Mutating a nanobody against a Bdellovibrionales NUDIX protein

The target was a NUDIX domain-containing protein from Bdellovibrionales.

Target sequence: MKSKDKYRRGVCGIFLAQDGLVLLGERQGQAGQWQFPQGGMEDGETIVEALHREMDEEVGIRKITILRQTEEWIAYNFPEGLFKKTHFIGQQHIYFVLDGSKIVAESIKERDEFARFAWFTPQQAYDRIVHWKKAAYLEALGLLGFPIKA

Starting nanobody, numbered sequentially rather than by an antibody scheme: QVQLVETGGGLVQAGGSLRLSCAASGRTISDLSMAWFRQAPGTEREFVALIFLDGFTRYADSVKGRFVISRDNDKNMAYLQMNSLKSEDTAIYYCGAADVESLRGIINRGDNYYWGQGTQVTVSS

In silico complex, binder last:
Amino acid sequence: MKSKDKYRRGVCGIFLAQDGLVLLGERQGQAGQWQFPQGGMEDGETIVEALHREMDEEVGIRKITILRQTEEWIAYNFPEGLFKKTHFIGQQHIYFVLDGSKIVAESIKERDEFARFAWFTPQQAYDRIVHWKKAAYLEALGLLGFPIKA
Amino acid sequence: QVQLVETGGGLVQAGGSLRLSCAASGRTISDLSMAWFRQAPGTEREFVALIFLDGFTRYADSVKGRFVISRDNDKNMAYLQMNSLKSEDTAIYYCGAADVESLRGIINRGDNYYWGQGTQVTVSS
């Protein structure tokens, strides 16, 4: 099995405000655990179709504007022993920068995956992400031109 | 829906410079990503440079530091400034445009792009 076939394909959305802040969601039931909205591709979807569906489902945003994206799938492995419900060993995402200038984070209602949303610096997004996703965030944010320090 | 016409190609000595232009018509490029690809005889068309809607740029490793892509949305133009040219840069250069909402694959692979007819760049040693 090729390593690429072992990684579940998905999309990650980075809503960018005019002041350079990025939108994070706090995971349901995991106070203090903030991440970018993300989700897996379904059979038959294009990458952009999955992005539109996932941003609607995860954030409630139906009209998105894609500003830029990564040109590479960026992968991370699941921690060993914690995700035994799938044959995948990890996930791989295309990361999209999306226009966030009209988003009021406090107005986004609670969702299945995220309890609430807030604006953070790109550095805070990297600092707050769970350890085993940090390398992927570092690579993605770097490729997208965000200033962060490892 | 968009027509692209490249100009500025020609013969140049190694170490020299050229500026390619891409004139778009039929729609504004303000909501398109613009790119340059090139193709040498007997090879596949390869990515050279990309400029996104927000002005962020990407380059192939082989041209990084030597080539500069830019856009002028008011004039409906994209450009490729090519400096420190090498014989390996000899190719037909194609302007491409991508409507990101219509892409089926990874943006730097050129799938589902609108393409110009190309302009020849020849670098003599």
């Amino acid at each position: 099995m090729k390593s690429k076939d072992k990684y579940r394909r998905g999309v990650c959305g980075i809503f960018l405000a005019q002041d350079g802040l990025v939108l994070l969601g706090e995971r349901q039931g995991q106070a203090g655990q903030w991440q970018f909205p993300q989700g897996g591709m379904e059979d038959g979807e294009t990458i952009v179709e999955a992005l539109h569906r996932e941003m609607d489902e995860e954030v409630g945003i139906r009209k998105i504007t894609i500003l830029r994206q990564t040109e590479e799938w960026i992968a991370y492995n699941f921690p060993e022993g914690l995700f035994k419900k799938t044959h995948f060993i990890g996930q791989q995402h295309i990361y999209f920068v999306l226009d966030g200038s009209k988003i009021v984070a406090e107005s986004i209602k609670e969702r299945d995956e995220f309890a609430r949303f807030a604006w953070f610096t790109p550095q805070q997004a990297y600092d707050r992400i769970v350890h085993w996703k940090k390398a992927a965030y570092l690579e993605a944010l770097g490729l997208l031109g965000f200033p962060i320090k490892a | 829906q968009v027509q692209l016409v490249e100009t500025g190609g020609g013969l140049v000595q190694a170490g020299g410079s050229l500026r390619l232009s891409c004139a778009a018509s039929g729609r504004t490029i303000s909501d398109l990503s613009m790119a340059w690809f090139r193709q040498a005889p007997g090879t596949e068309r390869e990515f050279v440079a990309l400029i996104f809607l927000d002005g962020f740029t990407r380059y192939a490793d082989s041209v990084k530091g030597r080539f500069v892509i830019s856009r002028d949305n008011d004039k409906n133009m994209a450009y490729l400034q090519m400096n420190s040219l090498k014989s390996e840069d000899t190719a037909i250069y194609y302007c491409g445009a991508a409507d990101v909402e219509s892409l089926r694959g990874i943006i730097n692979r050129g799938d589902n792009y609108y393409w110009g007819q190309g302009t020849q760049v020849t670098v003599s040693s």

All structures and outcomes here were computed predictions, with nothing measured in the lab.

The first step, L53W+R58L+N108A, ranked far lower than the starting nanobody, which remained the incumbent, or best design so far. In the binder's CDR2 loop, R58 had formed a salt bridge with target E71 and a hydrogen bond to the backbone of target L143. Leucine can make neither, a plausible cause, although the mutations also enlarged the peripheral L53 and shortened N108, a CDR3 residue resting against target E71.

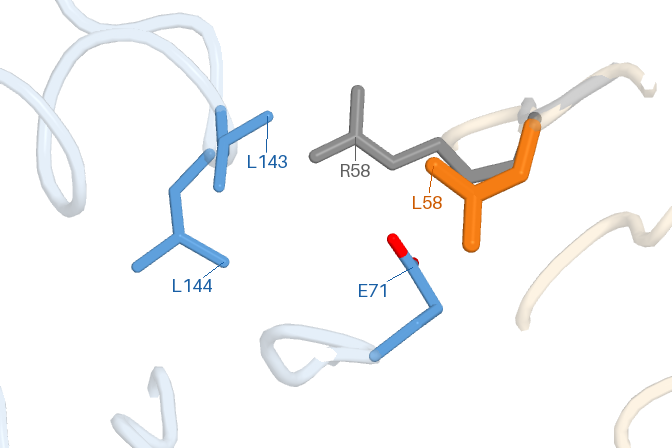
R58L is overlaid on the earlier pose, with the old side chain gray, the new one orange and target E71, L143 and L144 blue. The close-ups each come from a single predicted structure, whose polar contacts are dashed; some don't hold up in repeat predictions, and the text doesn't count them.

L53I+I106G scored below the incumbent. Binder L53 had only grazed target I66 and L67, whereas I106 in CDR3 had nestled against target E71, W73 and I94. Glycine has no side chain to cover that largely hydrophobic patch, which may explain the decline.

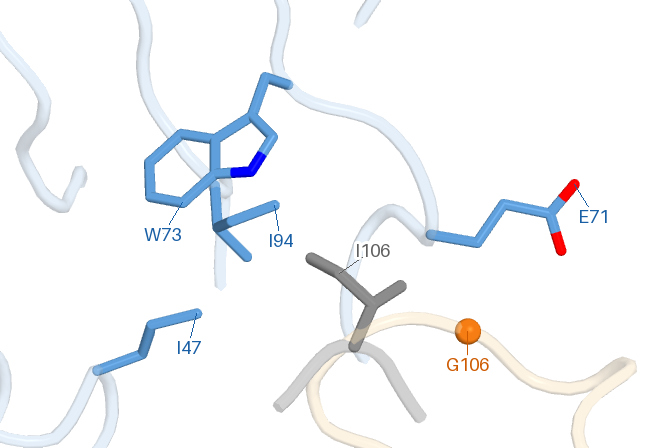
I106G is shown with target I47, E71, W73 and I94.

V100D+E101M came out far behind in the prediction. In CDR3, V100 had leaned on target I66, and E101 had hydrogen-bonded to target H52. The variant could not be placed reliably, but both substitutions looked mismatched: a charge beside isoleucine, and a nonpolar chain in place of a hydrogen-bonding group.

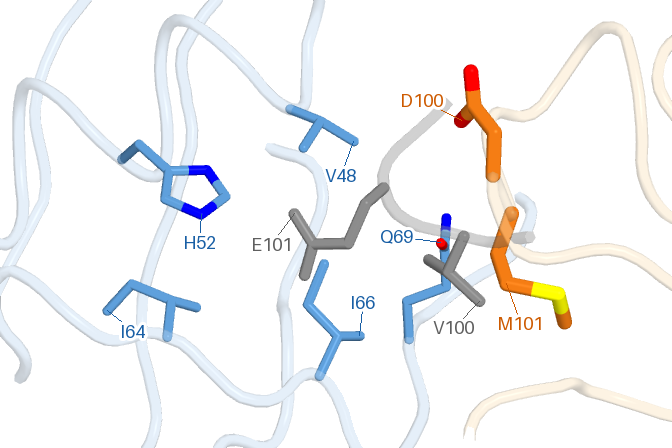
V100D+E101M appears with target V48, H52, I64, I66 and Q69.

R58L+L103R ranked far lower. Binder L103 had only brushed target T46, V48 and Q69, so losing the polar bonds of R58 seemed the likelier cause, though the new CDR3 arginine could have contributed.

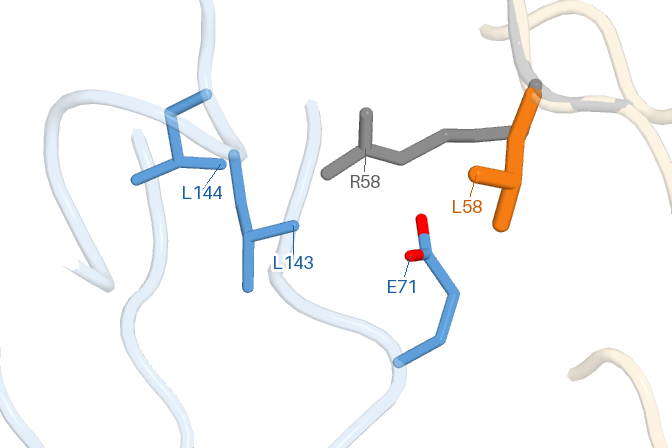
R58L is laid onto the earlier pose beside target E71, L143 and L144.

With F56Y+R58N, the design scored far below the incumbent. F56 in CDR2 had lain against target R68, L144 and G145. Tyrosine added a hydroxyl to that ring, while the short, neutral asparagine could not reproduce the salt bridge to target E71.

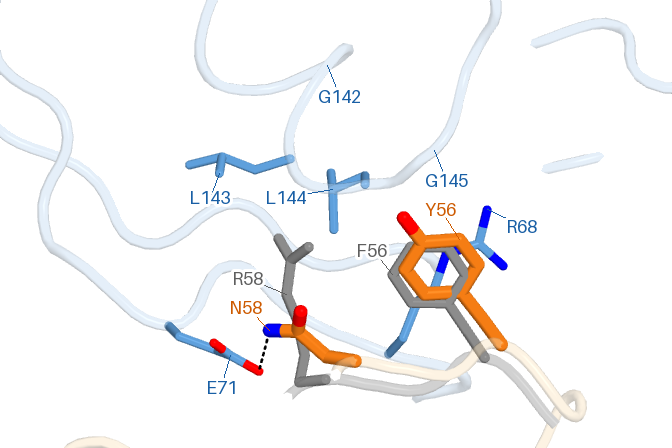
F56Y+R58N is shown with target R68, E71, L143, L144 and G145.

F56Y+E101D also finished far behind. Aspartate kept the charge of binder E101 but may have been too short to reach target H52. Alternatively, the tyrosine hydroxyl may have fitted poorly near target L144; F56Y was never tried alone.

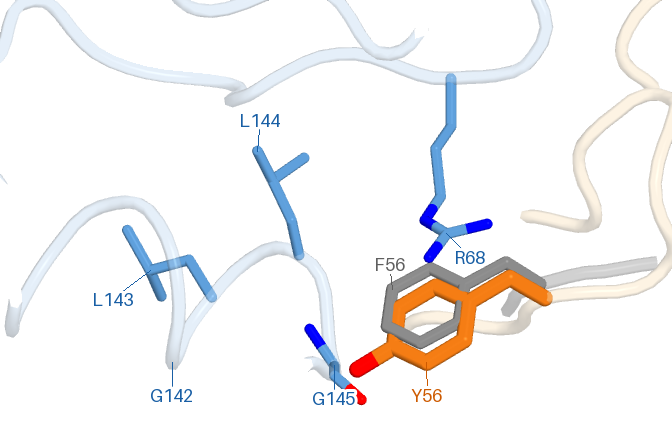
F56Y appears beside target R68 and G142 through G145.

L53Q+R104G+I106L ranked higher and became the incumbent. Binder Q53 grazed target I66 and L67 as leucine had, and position 104 traded a faint contact with target T46 for one with I47. L106 only skimmed target W73, where isoleucine had packed more fully. These contacts did not explain the gain.

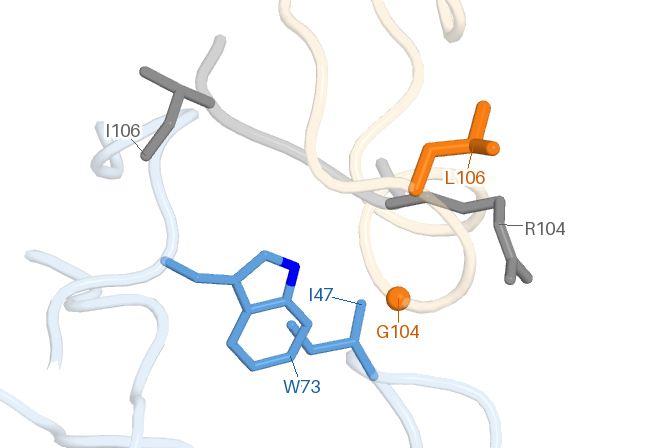
I106L and R104G are shown with target I47 and W73, the old binder overlaid on the new pose.

D54L+R109K fell far below the new incumbent. D54 in CDR2 had rested on target L67 and formed a salt bridge with target R68, while R109 in CDR3 had no consistent partner. Removing the negative charge opposite R68 was the more probable cause.

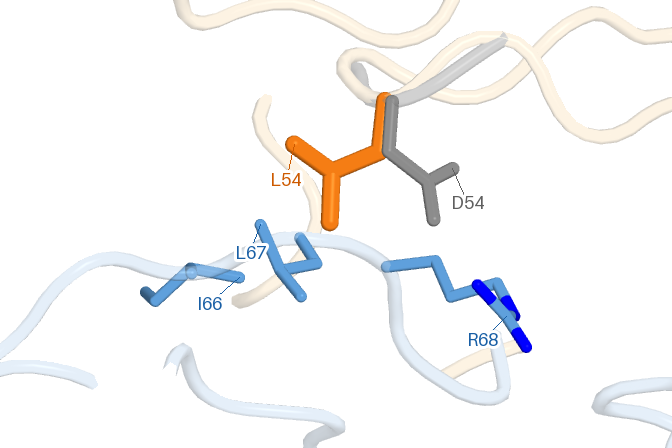
D54L is laid onto the earlier pose near target I66, L67 and R68.

S102K+L103A+N108S came out ahead and was carried forward. Binder positions 102 and 103 had no lasting target contact before or after. N108 had also lacked one in the incumbent, but S108 sat against target E71 and hydrogen-bonded to it, including through backbone. Nearby, binder G105 and I107 gained backbone hydrogen bonds to target Q69 and E71, respectively, and L106 settled against E71. CDR3 seemed to have reseated, though no single mutation could be credited.

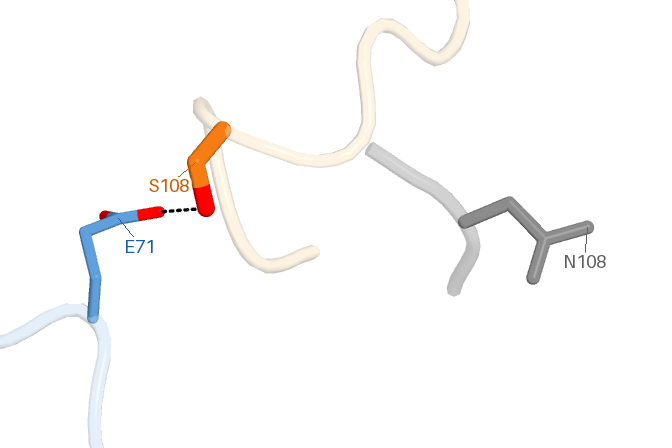
N108S is shown with target E71, the old binder overlaid on the new pose.

V100I+G105P+L106I ranked far lower. The mutated residues still met the target: I100 at I66, P105 at I47 and Q69, and I106 at E71. However, binder G104 lost its backbone hydrogen bond with target I47, I107 lost its own with target E71, and S108 no longer packed there. Rigid proline or the branched isoleucines may have distorted the loop, outweighing a regained salt bridge from binder R58 to E71.

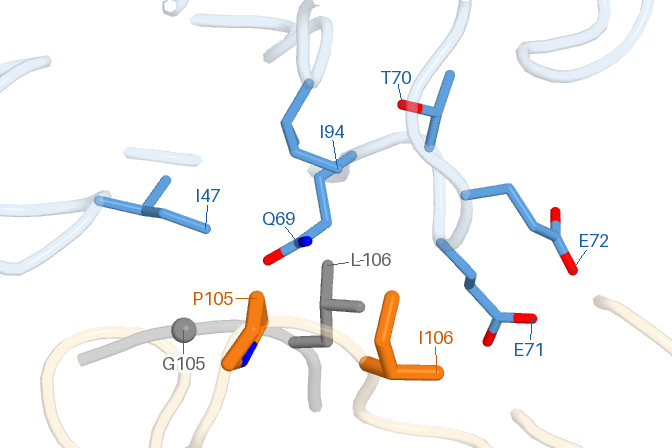
G105P and L106I appear with target I47, Q69, E71 and I94.

D54P+R58H+S108T scored far below the incumbent. Binder D54 had been paired with target R68, and R58 at this stage with target E72. Proline and a mostly neutral histidine would be expected to forfeit both salt bridges, while threonine's extra methyl may have crowded target E71.

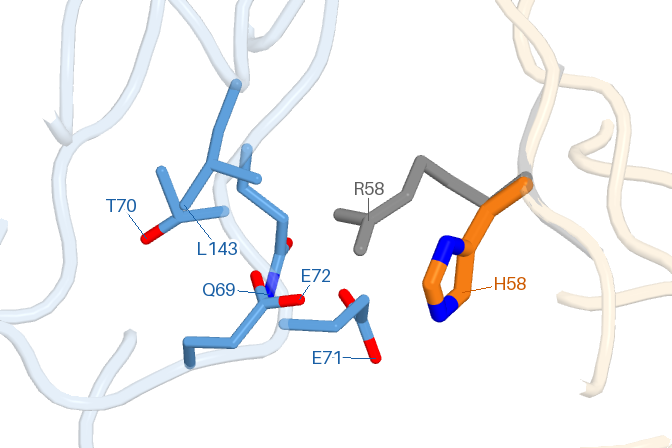
R58H is laid onto the earlier pose beside target Q69 through E72 and L143.

G104R+S108N, restoring two starting residues, ranked higher and took over as incumbent. Binder position 104 gave up its backbone hydrogen bond with target I47, and N108 kept only packing against target E71. Binder G105 lost its bond to target Q69, and L106 left E71. Meanwhile, binder R58 switched its salt bridge from target E72 to E71 and gained a hydrogen bond to the target's Q69 backbone. Better anchoring of this arginine may have outweighed the CDR3 losses.

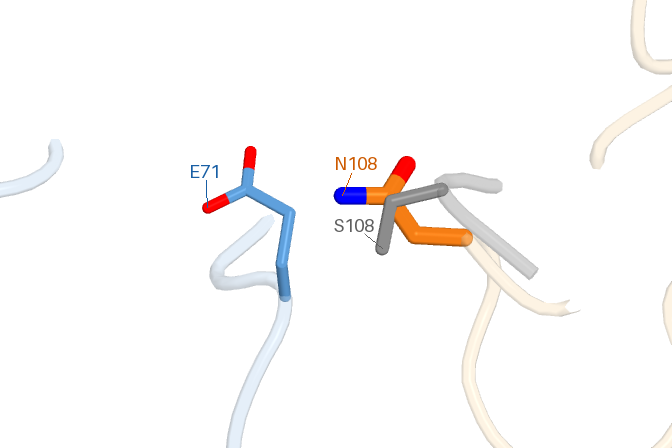
S108N is shown beside target E71.

D54M+A103N came out far behind. Binder A103 had made only glancing contact with target T46, which pointed toward D54 as the cause. Methionine might still lie against target L67, but it offered no charge to pair with R68.

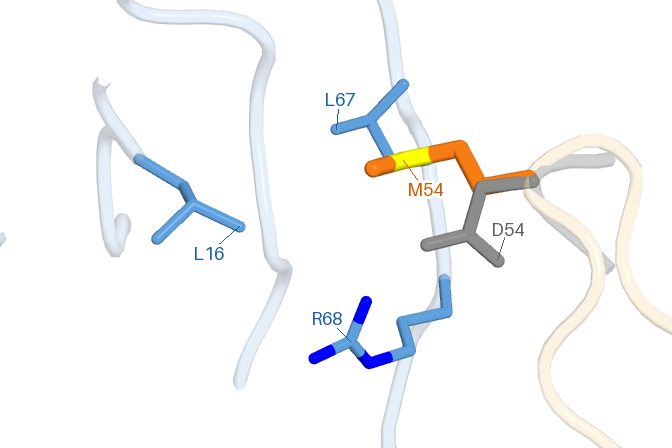
D54M is laid onto the earlier pose near target L16, L67 and R68.

For L50D+D54T+L106A, the ranking was far lower. L50 in CDR2 had sat at the edge of target E71, where aspartate risked charge repulsion. Threonine removed the charge facing target R68, and alanine trimmed a leucine that had covered target W73 and I94. Any of these could have mattered.

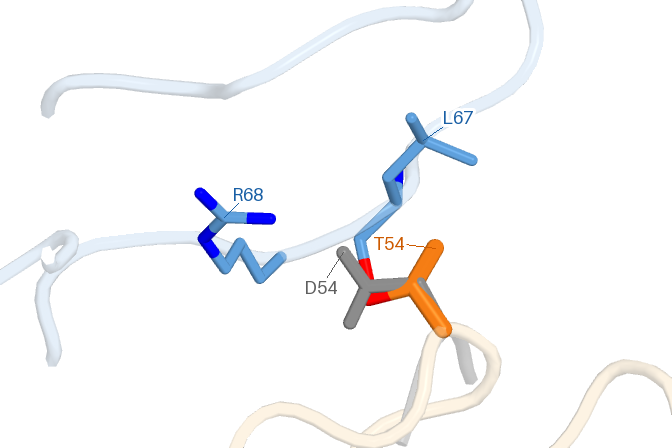
D54T is overlaid on the earlier pose with target L67 and R68.

L50Q+F52I+R58K scored far below the incumbent. Besides making the marginal L50 polar, it removed the CDR2 ring of F52 from target R68 and Q69. Lysine stayed positive but lacked arginine's broad guanidinium group, probably useful for engaging target E71 and the backbones of Q69 and L143 together.

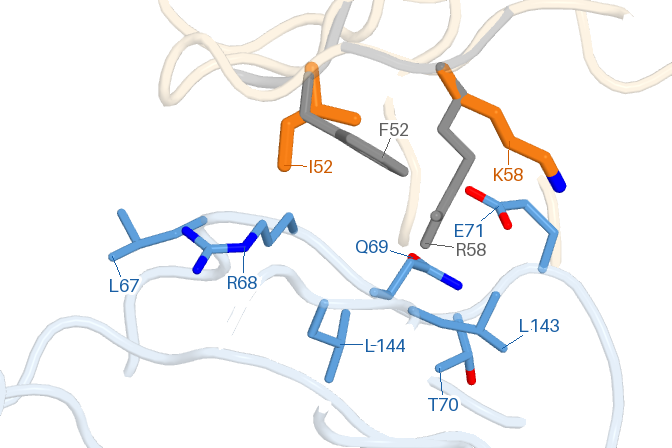
R58K and F52I are laid onto the earlier pose with target R68, Q69, E71 and L143.

F52V+D54G landed far behind in the prediction. Both binder residues had held target R68, one with a flat ring and the other with an opposite charge. Valine and glycine presumably left that arginine poorly covered and unpaired.

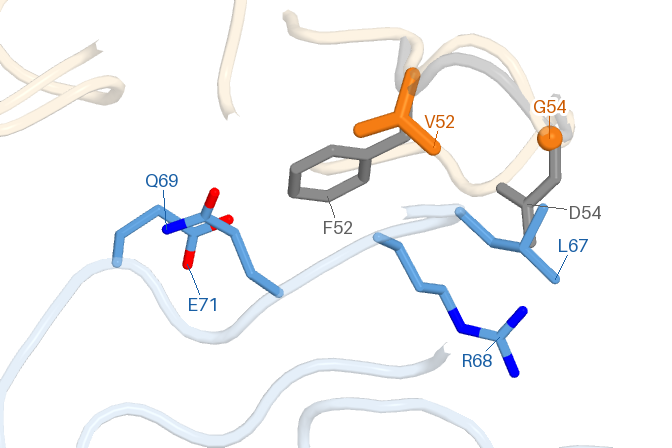
F52V+D54G is overlaid on the earlier pose with target L67, R68, Q69 and E71.

Q53L+R58L+R104G ranked far lower. Binder Q53 had by now acquired a hydrogen bond to the backbone of target I66, which leucine lost. L58 still touched target E71 but made none of arginine's polar bonds. Binder G104, I107 and N108 gained backbone hydrogen bonds to target I47 or E71, while L106 shifted from target W73 to E71 and I107 lost its packing. The new bonds apparently could not make up for the losses.

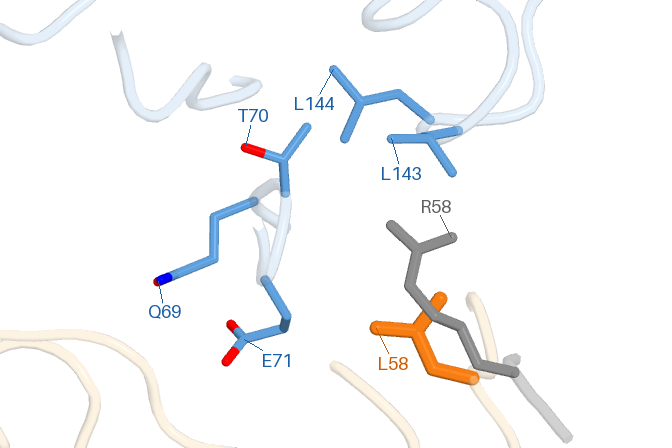
R58L appears with target Q69, T70, E71, L143 and L144.

The best design overall was the incumbent left by G104R+S108N, which ranked far higher than the start in predicted binding. Its net mutations were L53Q+S102K+L103A+I106L.

Final sequence: QVQLVETGGGLVQAGGSLRLSCAASGRTISDLSMAWFRQAPGTEREFVALIFQDGFTRYADSVKGRFVISRDNDKNMAYLQMNSLKSEDTAIYYCGAADVEKARGLINRGDNYYWGQGTQVTVSS

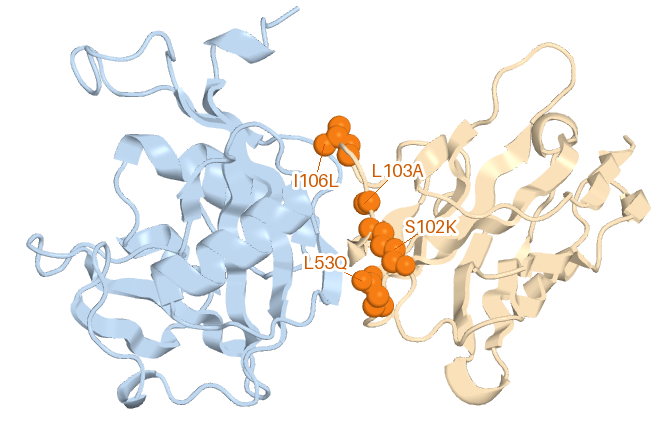
The final complex is shown with the target pale blue, the binder pale orange and side chains that differ from the start as orange spheres.

The predictions favored a binder whose CDR2 complemented the target's charges, with aspartate at 54 facing target R68, and arginine at 58 reaching target E71 and nearby backbone. Every variant that replaced either fell far behind, even with lysine at 58, although each carried other mutations too. Around them, the favored design had phenylalanines at 52 and 56 against target R68, and glutamine at 53 bonding to the backbone of target I66.

In CDR3, the predictions favored valine at 100 against target I66, glutamate at 101 for target H52, and a substantial aliphatic residue such as leucine at 106 over target W73 and I94, with binder I107 and N108 beside target E71. Binder positions 102 to 104 made little side-chain contact and accepted some changes. Judging from these combined mutations, the changes to avoid were neutralizing 54 or 58, altering the two aromatic rings, replacing 100 or 101, shrinking 106 and possibly stiffening 105 with proline.